Improving a nanobody against a Moritella protein, one question at a time

Look first at D49 on the target, an acidic residue in a loop that also lies within reach of the acidic D77. Close by are the strand residues T48, T78 and L80 and the helix residues V25 and V28, so this site mixes negative charge with a greasy surface. The target is a DUF6957 domain-containing protein from Moritella, and the sequence shown may be one domain of it.

Target sequence: MRKNDVYEYILSLKGTLDHDFGCDVSEVQQRIDDAYSLFFGKAICVVTDWVWIDIELTKEEMRRFPNDLKPMLLFADTILRDSPNRGIDWVITSMLSEYRHPGLFVTRNTCYVIVGLGLRCKLSFSDFALLVNTRQKNRRK

The binder is a nanobody, numbered here sequentially along the chain rather than by an antibody scheme.

Starting binder sequence: DVQLQASGGGSVQAGGSLRLSCVASQNLLRFYIVGWYRQVPGSQRERVALIHYNIPFYAGSVEGRFTISRDNAKNSIYLQMNNLKPEDSAVYYCRAKGSRVYWGQGTQVTVSS

A model of the two together, with the target as the first chain:
């Protein structure tokens, strides 16, 4: 699945505008500094044009889900800064480990600074498989 | 509908400076992200510097040496490149994002040791 296909697919999920989870544009540098301080050792990736995706799990799937993670991930259409630089302009994250309001979406390996307004949507487990396949293709570049 | 024309590339010795310019055919205020990418043949295009609204962001490899700016009155985006290194050699592309994404055609920068 190409970037445009992934973007169109995510838009089809009928997401709602989110005013709460991203940091304000004026706060971006402070939140980058906070990310370095709070999550020393993690990669830091600053993103905008983001979609927060809740994965709908069955009771059995939720029971087997890792205790240190939540079934939530981001698609971000724009990377403003990435350390290390992976050479692509967009990202599908791994699952959320911890969120720090405002704007710090933290996975096991990366702190994402999410900037500005975004969308929130839900994704079925079957549709999640499509996103996982897209991420694997991008990692094979 | 929107054209971006990059210029200012050339050949320079290591330690030298160049200033890239990118002129948009329409009002830059349409774009909330403007910036510069570069590409070496055989490699992925990489982000060099962006302005998100009024906040600049730099790749680690160029931070402290490059300065991005915009002049909305001239519909222009600039990249001042100081203390150039051979690894900065690439085709440099300007990019502007608003409702759509637009790319310039590129300008070659060659840094000799």

In the starting model, binder Y32 in CDR1 hydrogen-bonds to target D49, and binder K97 in CDR3 forms salt bridges with D49 and D77. Binder L50, H52, Y53 and F57, all in CDR2, cover the greasier part: L50 lies against L80, H52 against T48 and L80, Y53 against V25, and F57 against V28, L80 and R81. The structures and the outcomes below are all computed, not measured: each verdict comes from a model's scoring of a predicted interface, and no experiment has confirmed any of them.

The reference is the best design so far. A variant replaces it only when it ranks higher.

1. The first variant carries two CDR2 mutations, Y to F at position 53 and I to N at position 55. Does the loop tolerate them? Result: this variant ranks far lower, and the reference stays. In the reference, Y53 rests on target V25, while I55 only grazes the same residue. The model finds no reliable placement for the variant, so its new contacts can't be read. Asparagine's polarity probably suits this greasy neighborhood poorly, but the two mutations are not separated here.

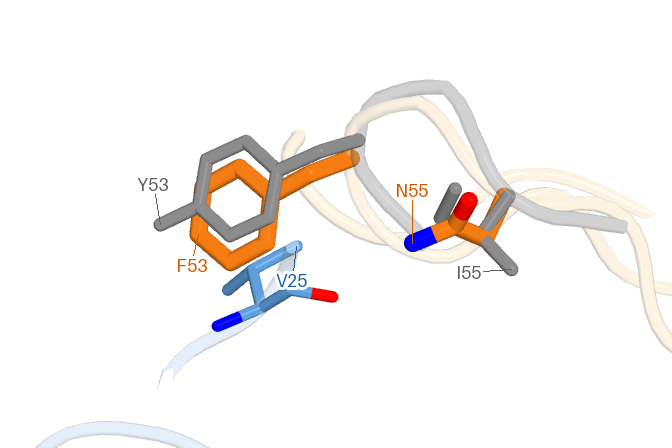
Close-up of Y53F and I55N laid onto the earlier design's pose, with the old side chains gray, the new ones orange and target residue V25 blue. Only one of the repeated predictions is pictured each time, with dashes for its possible hydrogen bonds; only those that persist from model to model count as bonds in the text.

2. Next come Y to L at position 32, in CDR1, and F to L at position 57, in CDR2. Can leucine stand in for both aromatic residues? Result: the pair is predicted to weaken binding severely, and the reference is unchanged. Y32 had supplied a hydrogen bond to D49 and F57 had covered V28, L80 and R81, but the variant has no trustworthy pose to compare. Leucine can't make the side-chain hydrogen bond that tyrosine makes, which may contribute; this pair alone can't say which mutation matters more.

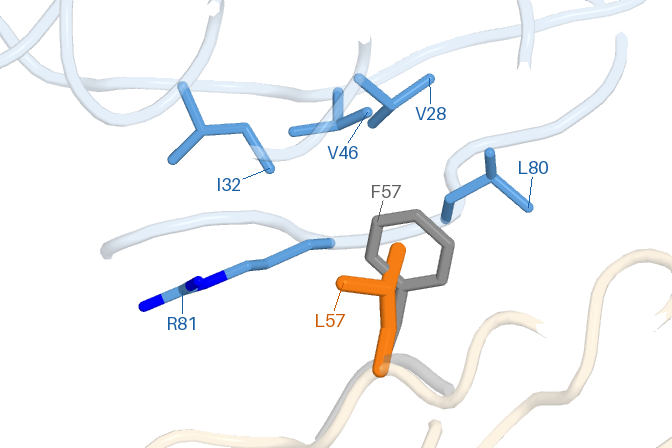
Close-up of F57L laid onto the earlier design's pose, with target residues V28, I32, V46, L80 and R81.

3. What if CDR2 stays hydrophobic but changes shape, with Y to W at position 53 and I to L at position 55? Result: it is expected to be a much weaker binder, so the reference holds. Y53 had sat against V25, with I55 just brushing it, and the model gives no dependable arrangement for W53 or L55. The contacts don't explain the drop or divide it between the two mutations.

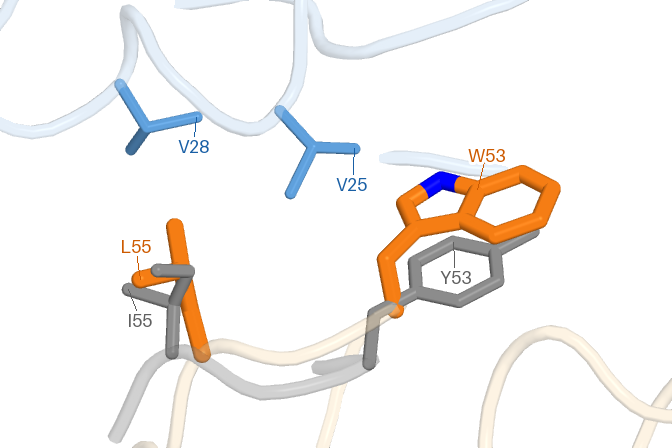
Close-up of Y53W and I55L, with target residues V25 and V28.

4. Now take F to L at position 57 by itself, leaving Y32 in place. Is that gentler? Result: no, this variant also ranks far lower, and F57 stays. The single mutation is enough for a large predicted loss. F57 had covered V28, L80 and R81, and leucine, smaller and without an aromatic ring, probably can't replace that coverage. The variant's own pose is too uncertain to check this directly.

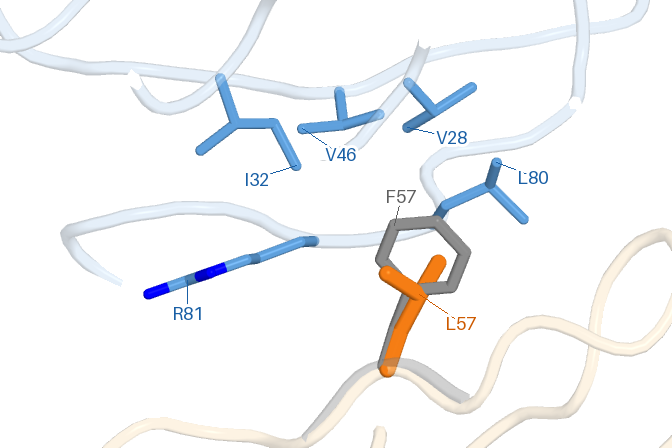
Close-up of F57L laid onto the earlier design's pose, with target residues V28, I32, V46, L80 and R81.

5. Consider two subtle mutations together: I to L at position 33, in CDR1, and I to V at position 55, in CDR2. Do such small changes register? Result: the pair is predicted to strengthen binding, and both mutations carry forward into the new reference. L33 still touches T78, as I33 did. V55 now sits against V25 and V28, where I55 had only skimmed V25, and the unchanged H52 gains a hydrogen bond to T48. The smaller valine may let the loop settle more closely, though the pair doesn't show which mutation deserves the credit.

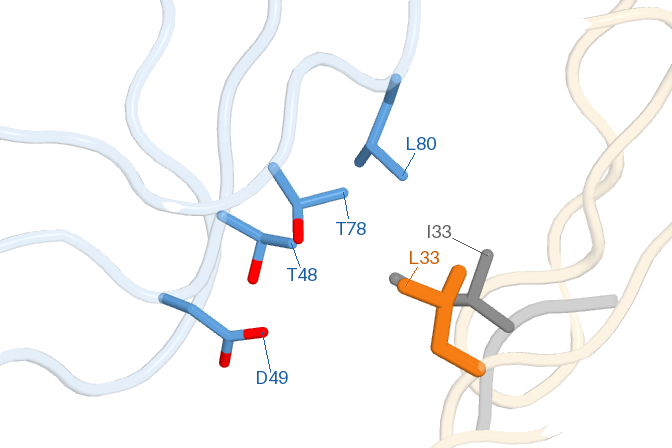
Close-up of I33L, with target residues T48, D49, T78 and L80.

6. With V55 in the reference, what does V to L at position 55 do? Result: it is expected to hurt badly, and V55 remains. L55 keeps its contact with V28 but loses the one with V25. Leucine is larger than valine, so limited room here is a plausible reason, but one lost contact seems a thin explanation for so large a drop.

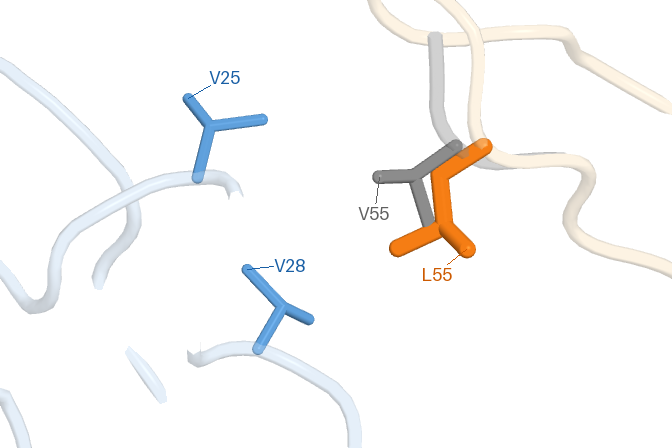
Close-up of V55L, with target residues V25 and V28.

7. Would a larger, more polar residue do more at position 50 in CDR2, with L changed to Y? Result: this variant ranks far below the reference, which keeps L50. Leucine had rested on L80, and with tyrosine the model no longer offers a believable pose. The added bulk probably doesn't fit where the leucine sat.

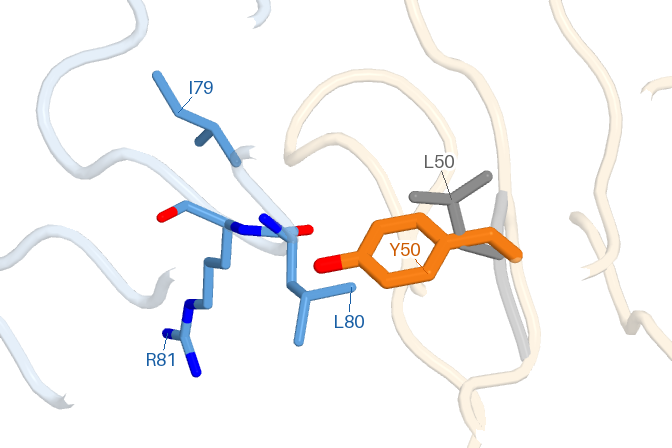
Close-up of L50Y laid onto the earlier design's pose, with target residues I79, L80 and R81.

8. Position 52, in the middle of CDR2, holds a histidine. What does H to Y do there? Result: it is predicted to strengthen binding, and Y52 joins L33 and V55 in the new reference. Histidine had hydrogen-bonded to T48 and touched T48, L80 and V115. Tyrosine keeps all of that and adds V25. In exchange, L33 loses its contact with T78, and V55 loses its closer contact with V28. Tyrosine's larger aromatic side chain likely accounts for the wider reach.

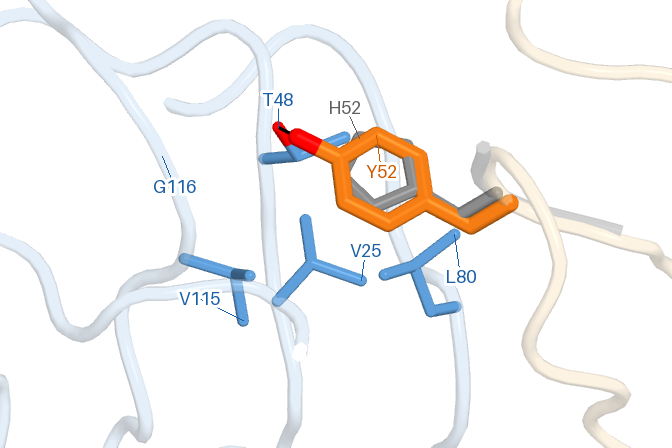
Close-up of H52Y, with target residues V25, T48, L80, V115 and G116.

9. Could a flexible, greasy side chain do the same job, with Y to M at position 52? Result: methionine ranks lower, so Y52 stays. M52 still meets V25, T48 and V115, but loses L80 and the hydrogen bond to T48. Elsewhere, Y32 loses its packing against D49 and R47 its salt bridge with D89, while F57 gains contact with V25. Methionine's side chain can't replace the hydrogen bond tyrosine's makes, which probably explains part of the loss.

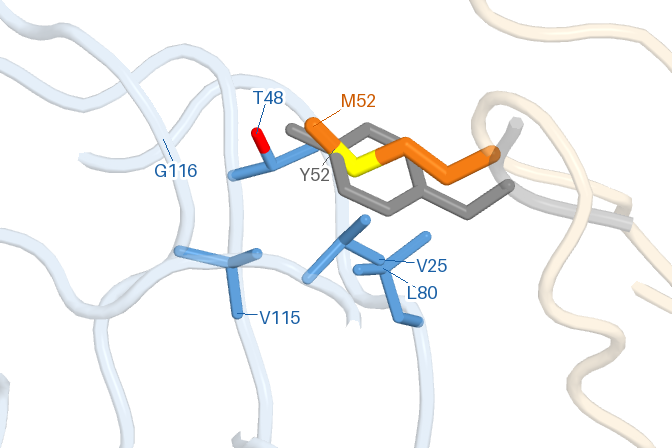
Close-up of Y52M, with target residues V25, T48, L80, V115 and G116.

10. What if position 52 goes from Y back to H while position 55 goes from V back to I, with L33 kept? Result: the pair is expected to be a weaker binder, and the reference stands. H52 keeps the hydrogen bond to T48 and its contacts with T48 and L80, but gives up V25 and V115. I55 touches V25 and V28 more firmly than V55 did, yet this doesn't rescue the ranking. The smaller reach of histidine may matter, though the pair leaves each share open.

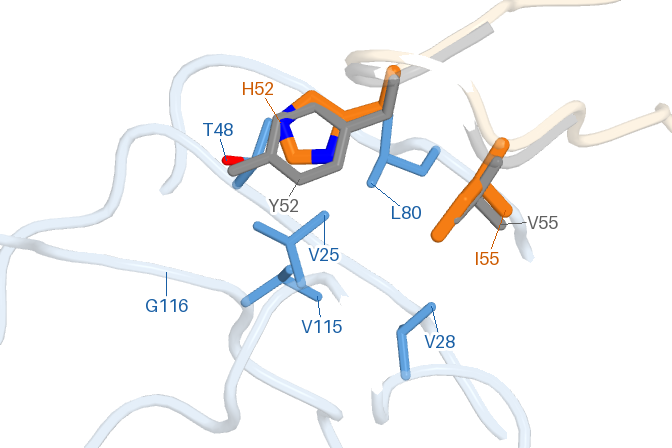
Close-up of Y52H and V55I, with target residues V25, V28, T48, L80, V115 and G116.

11. Try leucine at two aromatic positions of CDR2: Y to L at position 52 and F to L at position 57. Result: binding is predicted to weaken greatly, and neither mutation is kept. L52 holds on to V25 and L80 but loses T48, V115 and the hydrogen bond. L57 keeps only L80, where F57 had also reached V28 and V46. Two smaller side chains probably leave more of the greasy surface uncovered.

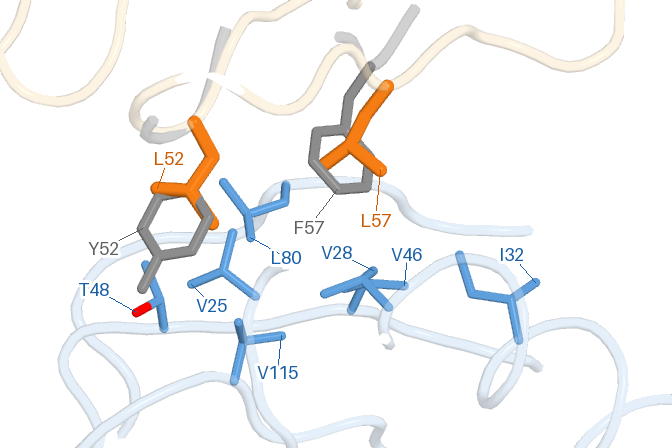
Close-up of Y52L and F57L, with target residues V25, V28, I32, V46, T48, L80 and V115.

12. Y to F at position 52 removes just one hydroxyl group. How much can that matter? Result: this variant ranks lower, and tyrosine stays. F52 keeps every packing contact, with V25, T48, L80 and V115, but the hydrogen bond to T48 is gone. That suggests the hydroxyl is useful in its own right. R47 also exchanges its salt bridge with D89 for a hydrogen bond to the backbone of I79, so the comparison isn't perfectly clean.

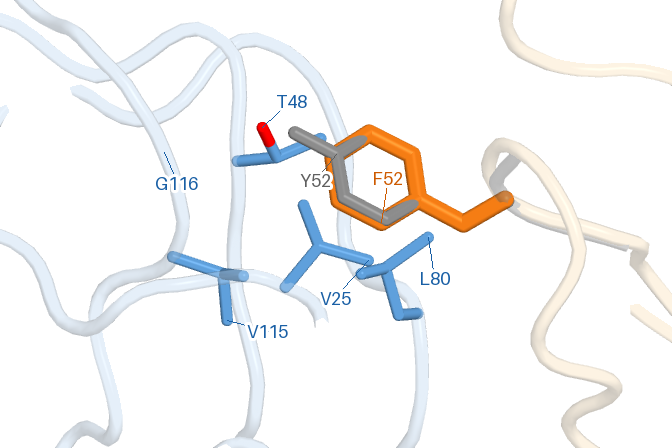
Close-up of Y52F, with target residues V25, T48, L80, V115 and G116.

13. Leucine may simply be too short at position 57. Is F to M any better suited? Result: methionine is expected to hurt, though less drastically than leucine did, and F57 remains. M57 touches the same three residues as F57: V28, V46 and L80. Phenylalanine's aromatic ring may fill the space better, but the contact list doesn't show this. Y32 also loses its packing against D49.

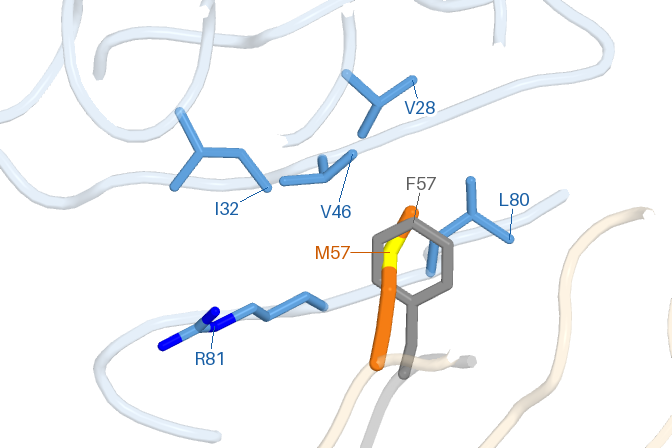
Close-up of F57M, with target residues V28, I32, V46, L80 and R81.

14. What happens with a positive charge and a bigger ring side by side, Y to R at position 52 and Y to W at position 53? Result: the variant ranks far lower, leaving the reference as it was. Y52 had touched V25, T48, L80 and V115 and hydrogen-bonded to T48, while Y53 had rested on V25. The model cannot place the replacements with confidence. A charged arginine is probably a poor match for V25, L80 and V115, but W53 may share the blame.

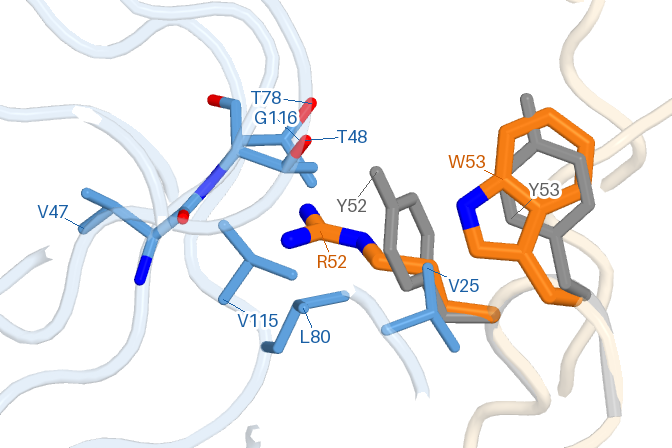
Close-up of Y52R and Y53W laid onto the earlier design's pose, with target residues V25, V47, T48, T78, L80, V115 and G116.

15. Finally, shift bulk from one position to another: L to F at position 50 and Y to T at position 52. Does the exchange balance out? Result: it is predicted to weaken binding severely, and both mutations are dropped. L50 had met L80, and Y52 had spanned V25, T48, L80 and V115, but no convincing pose emerges for F50 or T52. Threonine is probably too small to cover what tyrosine covered, though the pair doesn't isolate its effect.

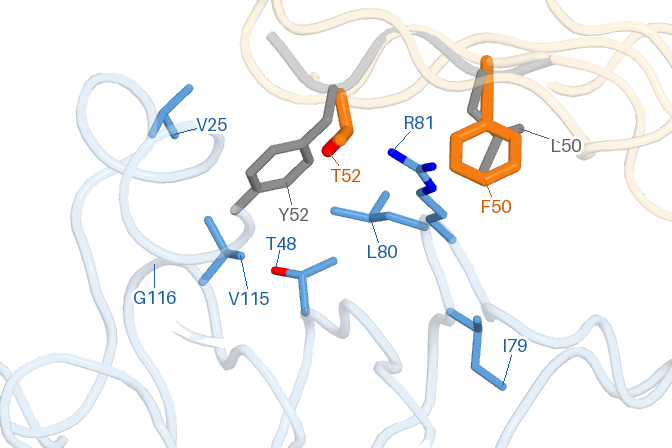
Close-up of Y52T and L50F laid onto the earlier design's pose, with target residues T48, V25, I79, L80, R81, V115 and G116.

The best design overall is therefore the starting nanobody with I33L, I55V and H52Y. It is predicted to be a far stronger binder than the start.

Final binder sequence: DVQLQASGGGSVQAGGSLRLSCVASQNLLRFYLVGWYRQVPGSQRERVALIYYNVPFYAGSVEGRFTISRDNAKNSIYLQMNNLKPEDSAVYYCRAKGSRVYWGQGTQVTVSS

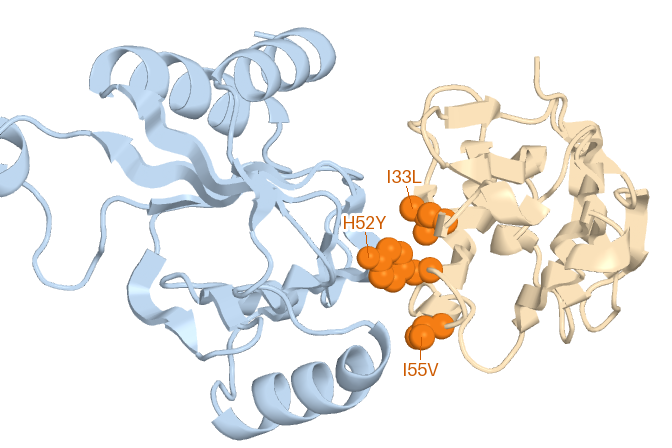
The whole final complex, with the target pale blue, the binder pale orange and the side chains that differ from the start shown as orange spheres.

What does this target want from a binder? The predictions favor a CDR2 that covers the greasy surface with well-chosen shapes. Position 52 carries much of the interface and favors tyrosine, which combines an aromatic ring with a hydrogen bond to T48; histidine, methionine and phenylalanine each give up some of its contacts. Position 57 favors phenylalanine over V28, V46 and L80, with leucine the costlier of the two replacements tried. Position 50 favors leucine against L80, and tyrosine there is best avoided; phenylalanine also fares badly, but only alongside another mutation.

Position 55 seems to favor a compact valine near V25 and V28. Leucine hurts there even alone, while the evidence on isoleucine and asparagine comes from paired mutations. Keeping Y53 against V25 is the cautious choice, since its replacements were tested only in pairs. L33 belongs to the best design, but its own contribution is unknown.

For the acidic side of the site, the final model keeps Y32 hydrogen-bonded to D49, K97 in salt bridges with D49 and D77, and R47 in one with D89. A positive charge makes sense beside these acids, although K97 and R47 were never varied. What the predictions advise against is trading aromatic coverage for small or charged side chains, or assuming that any greasy residue will do.